# Reading a nanobody interface on a C-terminal sorting domain

The target is a secretion system C-terminal sorting domain-containing protein from the FCB group of bacteria. The sequence shown may be just one domain of it.

Target sequence: MSISDDPPFASRYELGQNYPNPFNPITHIRFNIPETGNTKLTVFNIMGEAVANLIEELFQRGSYRELECGKMPTGVYFYRMESGNFTQTRKLLLVK

Starting nanobody (VHH) sequence: QVQLVESGGGLVQPGGRLRLSCAASGFTSEIDLMQWYRQSPGTERELVAAIASFDDMTDYGDSVKGRFTISRDNAKTTVYLEMNSLKPEDTATYYCSAFANDEEYWGRGTQVTVSS

Backbone model:
């Protein structure tokens, strides 16, 4: 048994790097929620404008995966997870 | 020890020009995104221009398109904002920010005053 890969046990907030990256047109984003709360996952362009709102809802403790289908132009984007006091942003590269 | 230091601000007449610089130091990884923001007292901070490391993609806020140009040096450690056809409404404190290694960093700002 590996304690480190027990998905329902989510012991800390985590925003995973999307895979594939670069992607065309589909990528996956994993994230962990260690305690019940509202979670927001948003994609921004380089001007900080929201171009996709992937998640905005209550999540229970757990490990999750969200699918992003990139309908925006080729370019650099950023995805940000906000949950409780946790905030993390990662780069997302779409190459069509 | 990461630092962003803005310079080049000052007093200028309407229709004038200025060039702002943002020198980045202490970064151990590639800077993914550098941006210029501005803020006047009593207003929300406004994003003015952005330049990304991938293909040196640039974009601008609507209020400055055609008048401002963002660029950076070959070492990607200094970012510039060329400001032309300046207007009194461009008066603000201008801030540089950088996104690197999943962290956001800010400079202390430089004042631009366009007197009518």
């Amino acid at each position: 048994m590996s304690i480190s890969d027990d998905p329902p046990f989510a012991s800390r907030y985590e925003l995973g790097q999307n895979y594939p990256n670069p992607f065309n047109p589909i990528t996956h984003i994993r994230f962990n929620i260690p305690e019940t709360g509202n979670t927001k996952l948003t994609v921004f362009n380089i001007m900080g404008e929201a171009v996709a709102n992937l998640i905005e809802e209550l999540f229970q403790r757990g490990s999750y995966r969200e699918l992003e289908c990139g309908k925006m132009p080729t370019g650099v984007y950023f995805y940000r997870m906000e949950s409780g006091n946790f905030t993390q942003t990662r780069k997302l590269l779409l190459v069509k | 020890q990461v630092q962003l230091v803005e310079s080049g601000g000052g007093l200028v007449q309407p229709g004038g020009r200025l060039r702002l610089s943002c020198a980045a130091s202490g970064f151990t990884s590639e800077i993914d995104l550098m941006q210029w923001y501005r803020q006047s007292p009593g207003t929300e901070r406004e994003l003015v221009a952005a330049i990304a490391s991938f293909d040196d993609m640039t974009d601008y806020g609507d209020s400055v398109k055609g008048r401002f140009t963002i660029s950076r040096d070959n070492a990607k450690t200094t970012v510039y904002l060329e400001m032309n056809s300046l207007k009194p409404e461009d008066t603000a404190t201008y801030y540089c920010s950088a996104f690197a290694n999943d962290e956001e960093y800010w400079g202390r700002g430089t004042q631009v005053t366009v007197s009518s």

Residues are numbered sequentially along each chain, without antibody-specific numbering. The site combines target strand residues, including V76, F78 and T89 to K91, with loop residues such as I46 and M47. All structures and outcomes here are computed rather than measured, so real binding may differ.

Every substitution is in the binder. Each variant is compared with the parent, the best design up to that point.

## D32Y + M57I + T58F

Does D32Y + M57I + T58F hurt binding?

Prediction: Yes, it is expected to weaken binding. In the parent, binder D32 in CDR1 forms a salt bridge with target K91. In CDR2, M57 rests on target G75 and T58 grazes target I46. The variant cannot be placed reliably. Tyrosine lacks the charge needed for the bridge, but any of the three substitutions could be responsible.

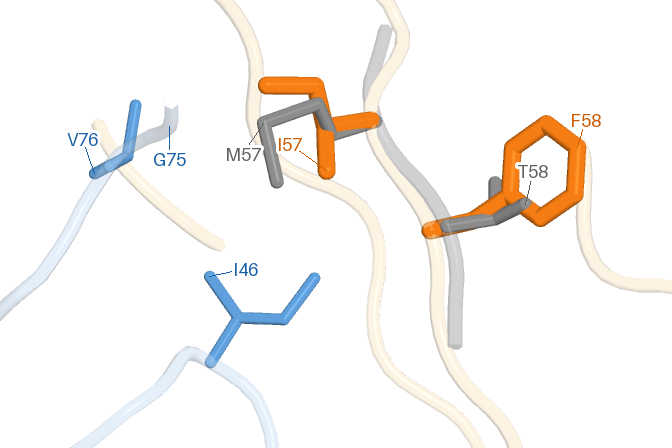
M57I and T58F are overlaid on the parent's pose near target I46, G75 and V76, with old side chains gray, new ones orange and target residues blue. These views use one predicted model apiece and draw its polar contacts as dashes; the description keeps to bonds found in a majority of the models.

## N101D

What's the verdict on N101D?

Prediction: Neutral, with modelled binding about the same. Neither asparagine nor aspartate at this CDR3 position keeps a steady contact with the target, so the added charge apparently has no partner. The parent stays.

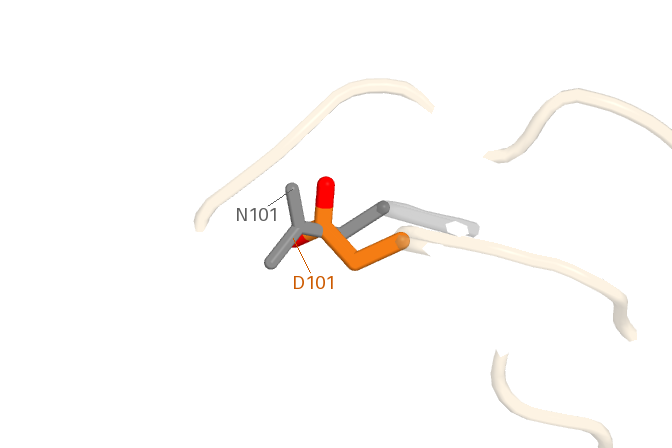
N101D is shown, with no target residue close enough to draw.

## F54V + M57Q

Does the F54V + M57Q variant lose affinity for the target?

Prediction: No, computed affinity is essentially preserved. Binder F54 in CDR2 covers target V76, L93 and V95, while the smaller valine reaches only the first two. Q57 trades methionine's contact with target G75 for one with I46 and a hydrogen bond to the V76 backbone. Gains and losses may cancel, and the parent stays.

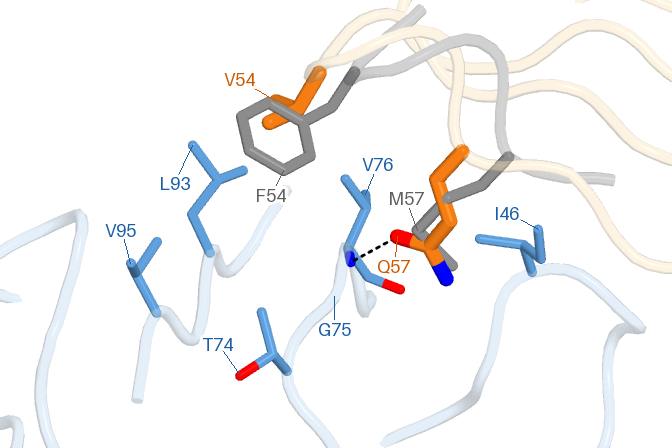
F54V and M57Q are shown with target I46, T74, G75, V76, L93 and V95.

## F54V + M57I + E103R

Does F54V + M57I + E103R hurt binding?

Prediction: Yes, binding is predicted to weaken, and no dependable arrangement emerges. The substitutions shrink the binder's cover over target V76, L93 and V95, put a branched residue beside target G75, and reverse a CDR3 charge that has no steady partner. M57I now appears in two weaker variants, though never alone.

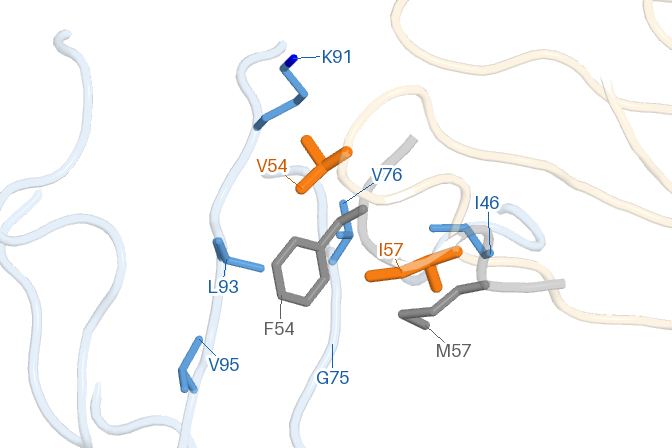
F54V and M57I are shown with target I46, G75, V76, K91, L93 and V95.

## L33I + D102H

What's the verdict on L33I + D102H?

Prediction: Unfavourable, with weaker binding expected. In the parent, binder L33 in CDR1 lies against target I46 and F78, and D102 in CDR3 forms a salt bridge with target R90. The variant's placement is uncertain. Isoleucine changes the hydrophobic shape and histidine removes the negative charge, and either could matter.

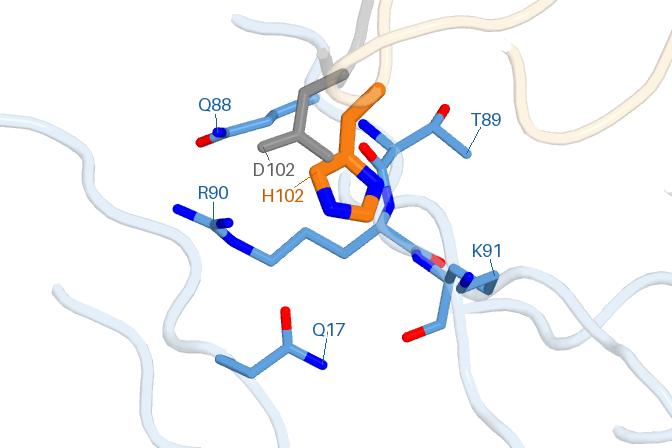
D102H is overlaid on the parent's pose near target Q17, Q88, T89, R90 and K91.

## F54V + M57R

Does the F54V + M57R variant lose affinity for the target?

Prediction: No, modelled affinity is about the same, but the nanobody docks differently. Binder V54 leaves the target's V76, L93 and V95 patch for P22. R57 gives up target G75, touches P22 and V95, and hydrogen-bonds to the P22 backbone. This tie says little about the original interface, and the parent stays.

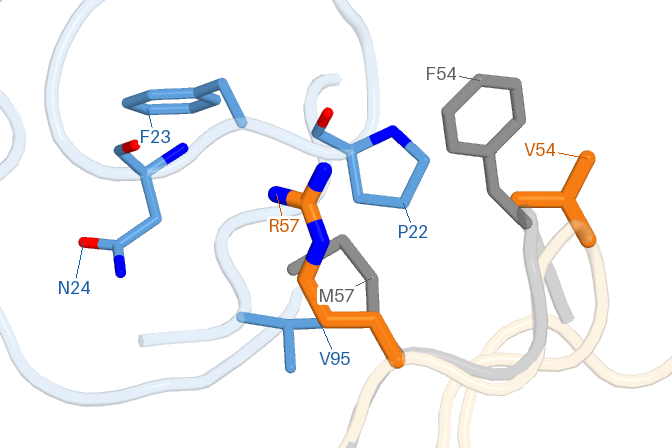
M57R and F54V are shown near target P22, F23, N24 and V95, with the parent overlaid on the new pose.

## F54Y

Does F54Y hurt binding?

Prediction: No, it is expected to help. Binder Y54 keeps the ring's contacts with target V76, L93 and V95 and adds T74. Tyrosine's hydroxyl extends the side chain, which may suit the polar edge of this hydrophobic patch. This variant becomes the parent.

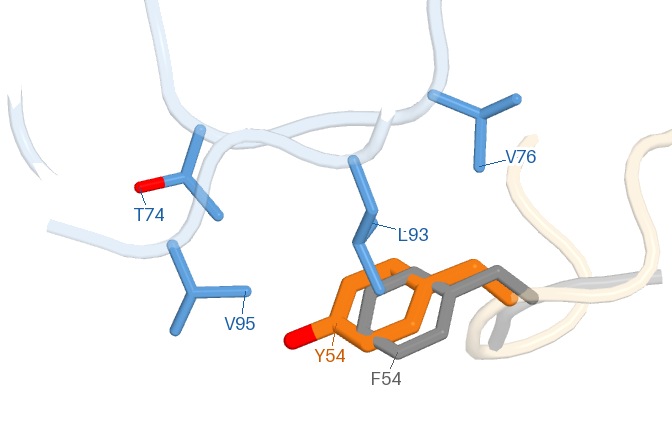
F54Y is shown with target T74, V76, L93 and V95.

## D55R + E104W

What's the verdict on D55R + E104W?

Prediction: Favourable, as computed binding improves. Binder position 55 in CDR2 has no steady target contact before or after. In CDR3, W104 brushes target T89, whereas glutamate had no lasting contact, and elsewhere Y54 loses target V95. These small shifts do not explain the gain. Both substitutions are carried forward.

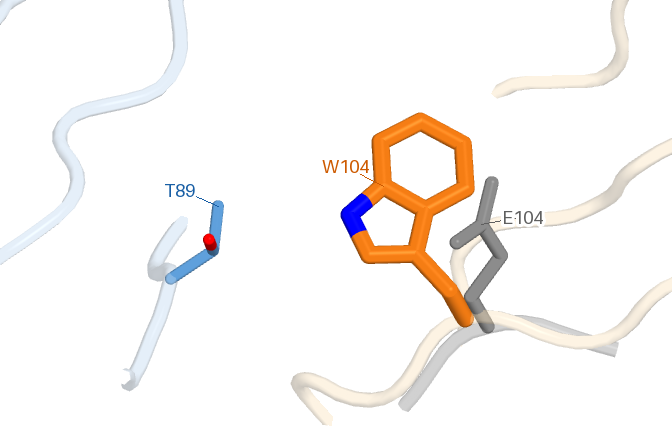
E104W is shown beside target T89.

## F99W

Does the F99W variant lose affinity for the target?

Prediction: Yes, a large loss is predicted. Binder F99 in CDR3 sits against target F78 and T89. Tryptophan keeps both and also reaches R90 and K91, but binder D102 loses its packing against target R90. The larger ring may crowd its neighbour, so more contact need not mean a better fit.

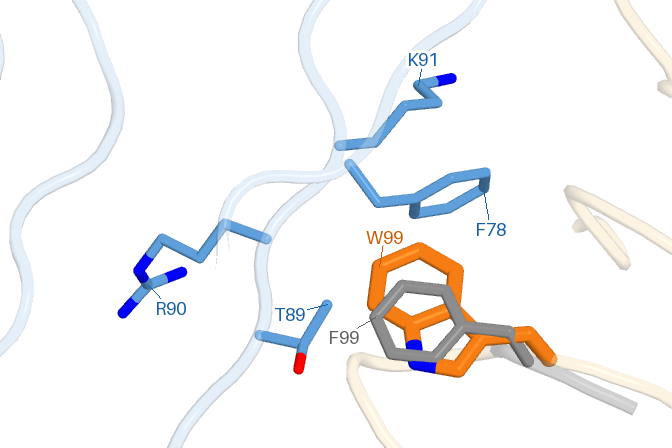
F99W is shown with target F78, T89, R90 and K91.

## A100S

Does A100S hurt binding?

Prediction: No, modelled binding is essentially unchanged. Neither alanine nor serine at this CDR3 position steadily touches the target, so the small added hydroxyl seems to matter little. The parent keeps alanine.

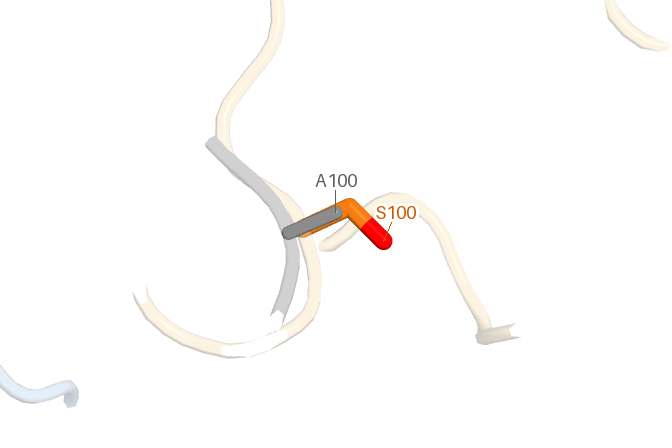
A100S is shown, with no target residue within drawing range.

## D32E + D59E

What's the verdict on D32E + D59E?

Prediction: Unfavourable, with much weaker binding expected. Binder E32 retains the salt bridge to target K91, and E59 in CDR2 touches target I46 and M47 just as aspartate does. The contacts do not explain the drop. Each side chain grows by one carbon, which might strain a close fit at either position.

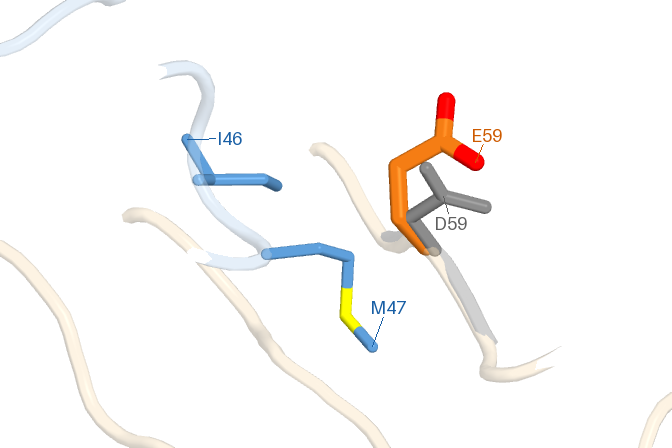
D59E is shown with target I46 and M47.

## L33R

Does the L33R variant lose affinity for the target?

Prediction: Yes, computed affinity falls sharply, and the nanobody has no convincing placement. Binder L33 nestles against target I46 and F78, both nonpolar. Arginine would bring a long, charged side chain to that surface, a likely mismatch in both shape and chemistry.

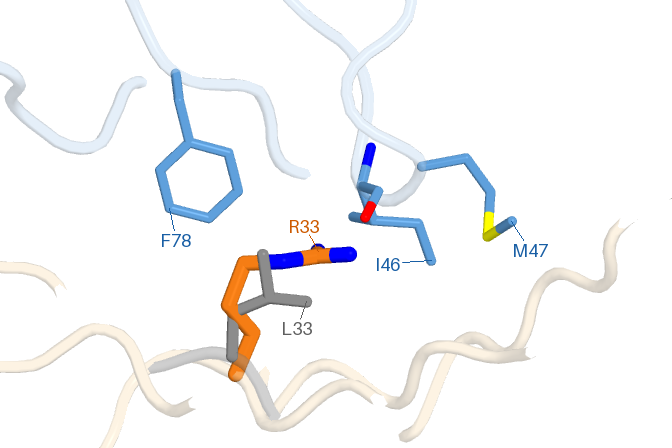
L33R is overlaid on the parent's pose near target I46, M47 and F78.

## A50I + T58W

Does A50I + T58W hurt binding?

Prediction: Yes, it is expected to hurt badly. In the parent's CDR2, A50 sits against target I46 and T58 only skims it. Both replacements are larger, and the variant cannot be docked with confidence. Crowding around target I46 is plausible, though neither substitution is tested alone.

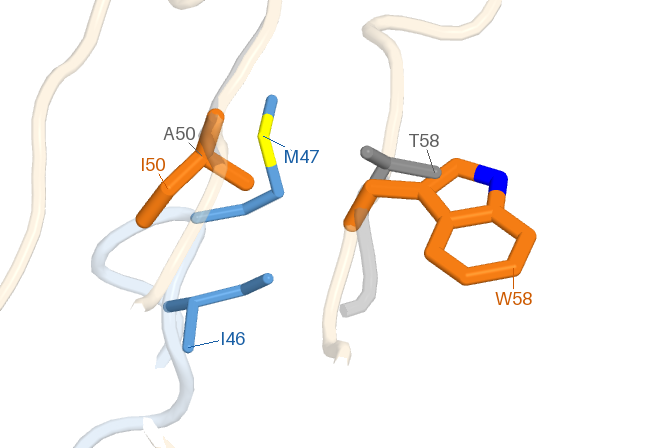
A50I and T58W are overlaid on the parent's pose near target I46 and M47.

## L33W + D59I + F99V

What's the verdict on L33W + D59I + F99V?

Prediction: Unfavourable, with far weaker modelled binding and no reliable geometry. L33W adds bulk against target I46 and F78, D59I removes a charge beside target I46 and M47, and F99V takes away the ring facing target F78 and T89. With three contact positions altered, the cause cannot be singled out.

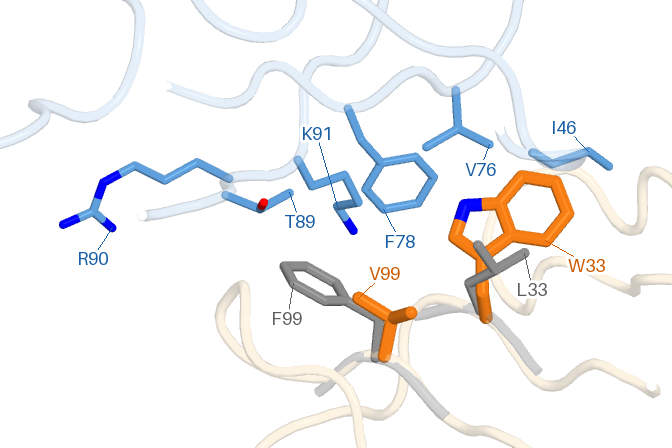
L33W and F99V are overlaid on the parent's pose near target I46, V76, F78, T89, R90 and K91.

## Y54F + T58I + A100S

Does the Y54F + T58I + A100S variant lose affinity for the target?

Prediction: No, it gains predicted affinity. In this parent, binder Y54 touches target V76 and L93, while the restored phenylalanine also reaches G75 and V95. I58 grazes target I46 as threonine does, and S100 makes no steady contact. Broader coverage by F54 may contribute, but its effect is not isolated. All three substitutions are carried forward.

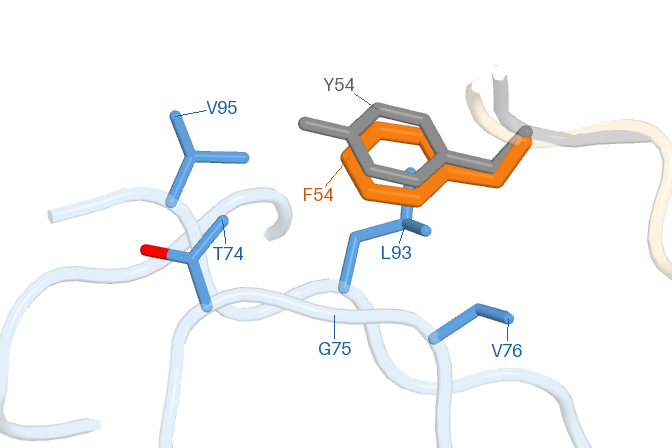
Y54F is shown with target T74, G75, V76, L93 and V95.

## D59I + D102E

Does D59I + D102E hurt binding?

Prediction: Yes, a steep decline is expected, and the complex is not confidently modelled. Binder D59 lies against target I46 and M47, and D102 pairs with target R90. Glutamate keeps the charge but alters its reach. Isoleucine looks suited to nonpolar neighbours, yet both variants carrying D59I fare poorly, each with other substitutions present.

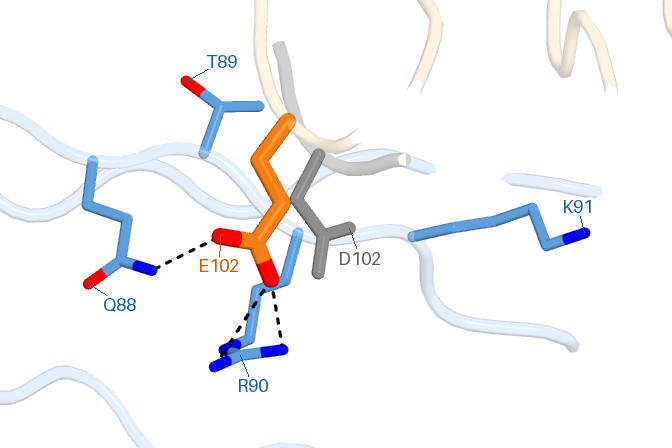
D102E is shown with target Q88, T89, R90 and K91.

## A52F

What's the verdict on A52F?

Prediction: Unfavourable, with computed binding greatly weakened. Binder A52 in CDR2 makes only light contact with target I46 and V76, and the phenylalanine variant finds no credible fit. There is probably too little room for a ring, so light contact does not guarantee a cavity to fill.

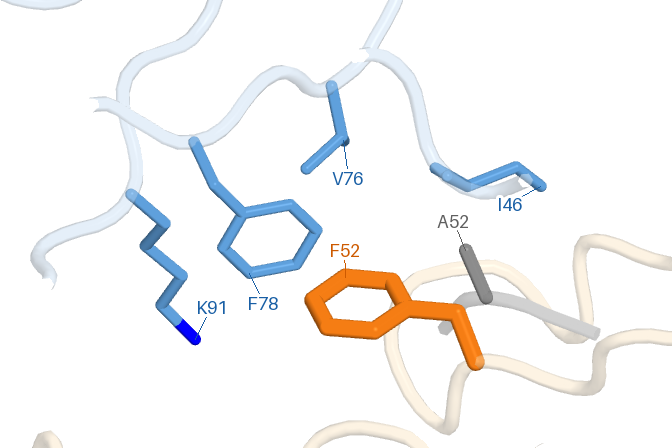
A52F is shown with target I46, V76, F78 and K91.

## Q35N + F54Y

Does the Q35N + F54Y variant lose affinity for the target?

Prediction: Yes, much of the modelled affinity is lost. Binder Q35 in CDR1 hydrogen-bonds to the backbone of target I46, whereas the shorter asparagine only brushes that residue. Y54 keeps target G75, V76 and L93 but loses V95. Since tyrosine works in earlier parents, the missing hydrogen bond is the likelier cause, though this is not isolated.

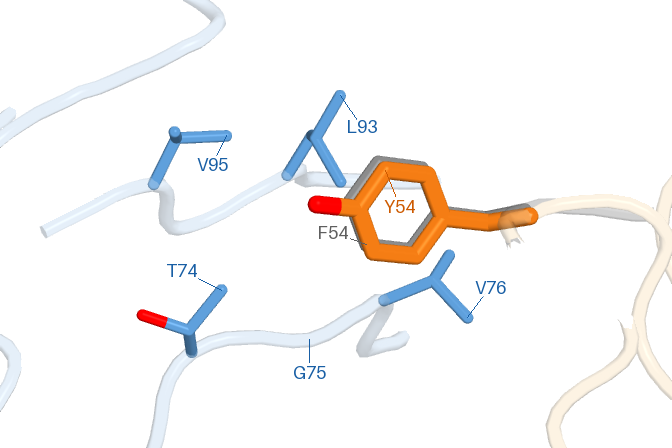
F54Y is shown with target T74, G75, V76, L93 and V95.

## F99W

Does F99W hurt binding in the current parent?

Prediction: Yes, binding is again expected to weaken greatly. Binder W99 keeps target F78 but exchanges T89 for R90, and binder D102 once more loses its packing against R90. The same disturbance in two parents supports the inference that tryptophan is too large here.

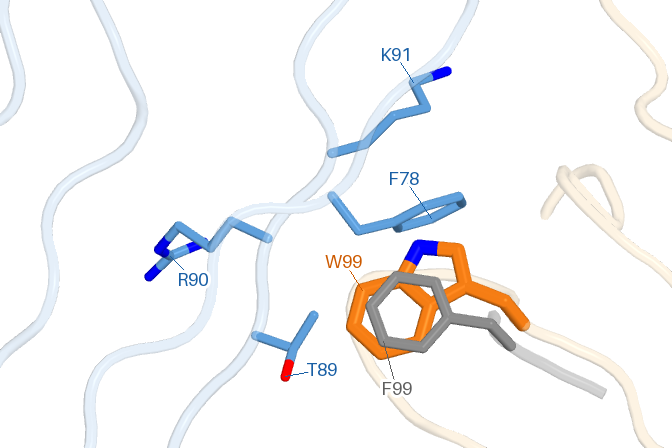
F99W is shown with target F78, T89, R90 and K91.

## The best design

The best design comes from the Y54F + T58I + A100S variant and differs from the start by D55R + T58I + A100S + E104W. Its predicted binding is far better than the start's, with a moderately confident interface. None of the four retained substitutions makes a substantial target contact, so contacts alone do not explain the improvement.

Final sequence: QVQLVESGGGLVQPGGRLRLSCAASGFTSEIDLMQWYRQSPGTERELVAAIASFRDMIDYGDSVKGRFTISRDNAKTTVYLEMNSLKPEDTATYYCSAFSNDEWYWGRGTQVTVSS

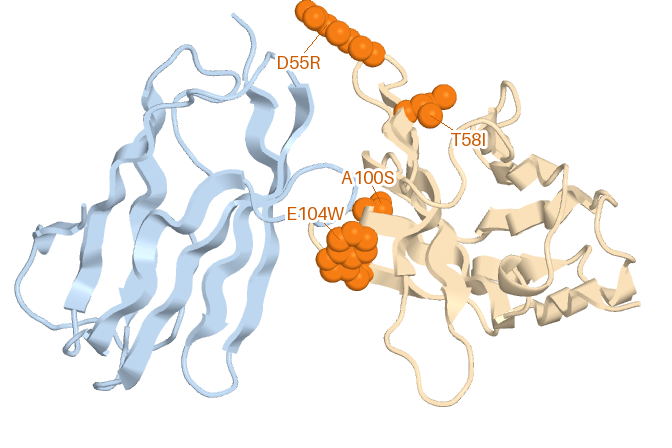
The final complex is shown with the target pale blue, the binder pale orange and the side chains that differ from the start as orange spheres.

## What this target wants from a binder

The predictions favor a snug fit around target I46, M47 and F78. The binder supplies nonpolar L33, small A50 and A52, and a Q35 long enough to reach the target's I46 backbone. Binder D59 and framework L47 complete the contact with target M47.

They also favor phenylalanine at binder position 99, against target F78 and T89, and an aromatic ring at 54 over target V76 and L93. Whether phenylalanine or tyrosine suits 54 better appears to depend on the rest of the design. Binder M57 rests on target G75, with glutamine tolerated alongside F54V. Aspartates at binder positions 32 and 102 pair with target K91 and R90, and every variant replacing either is predicted to bind more weakly, although always with other substitutions present.

The clearest things to avoid are arginine at binder position 33, phenylalanine at 52 and tryptophan at 99. Combined substitutions also argue for caution over shortening Q35, enlarging A50 or replacing D59. The predictions leave more freedom at the interface's margins, at binder positions 55, 100, 101 and 104.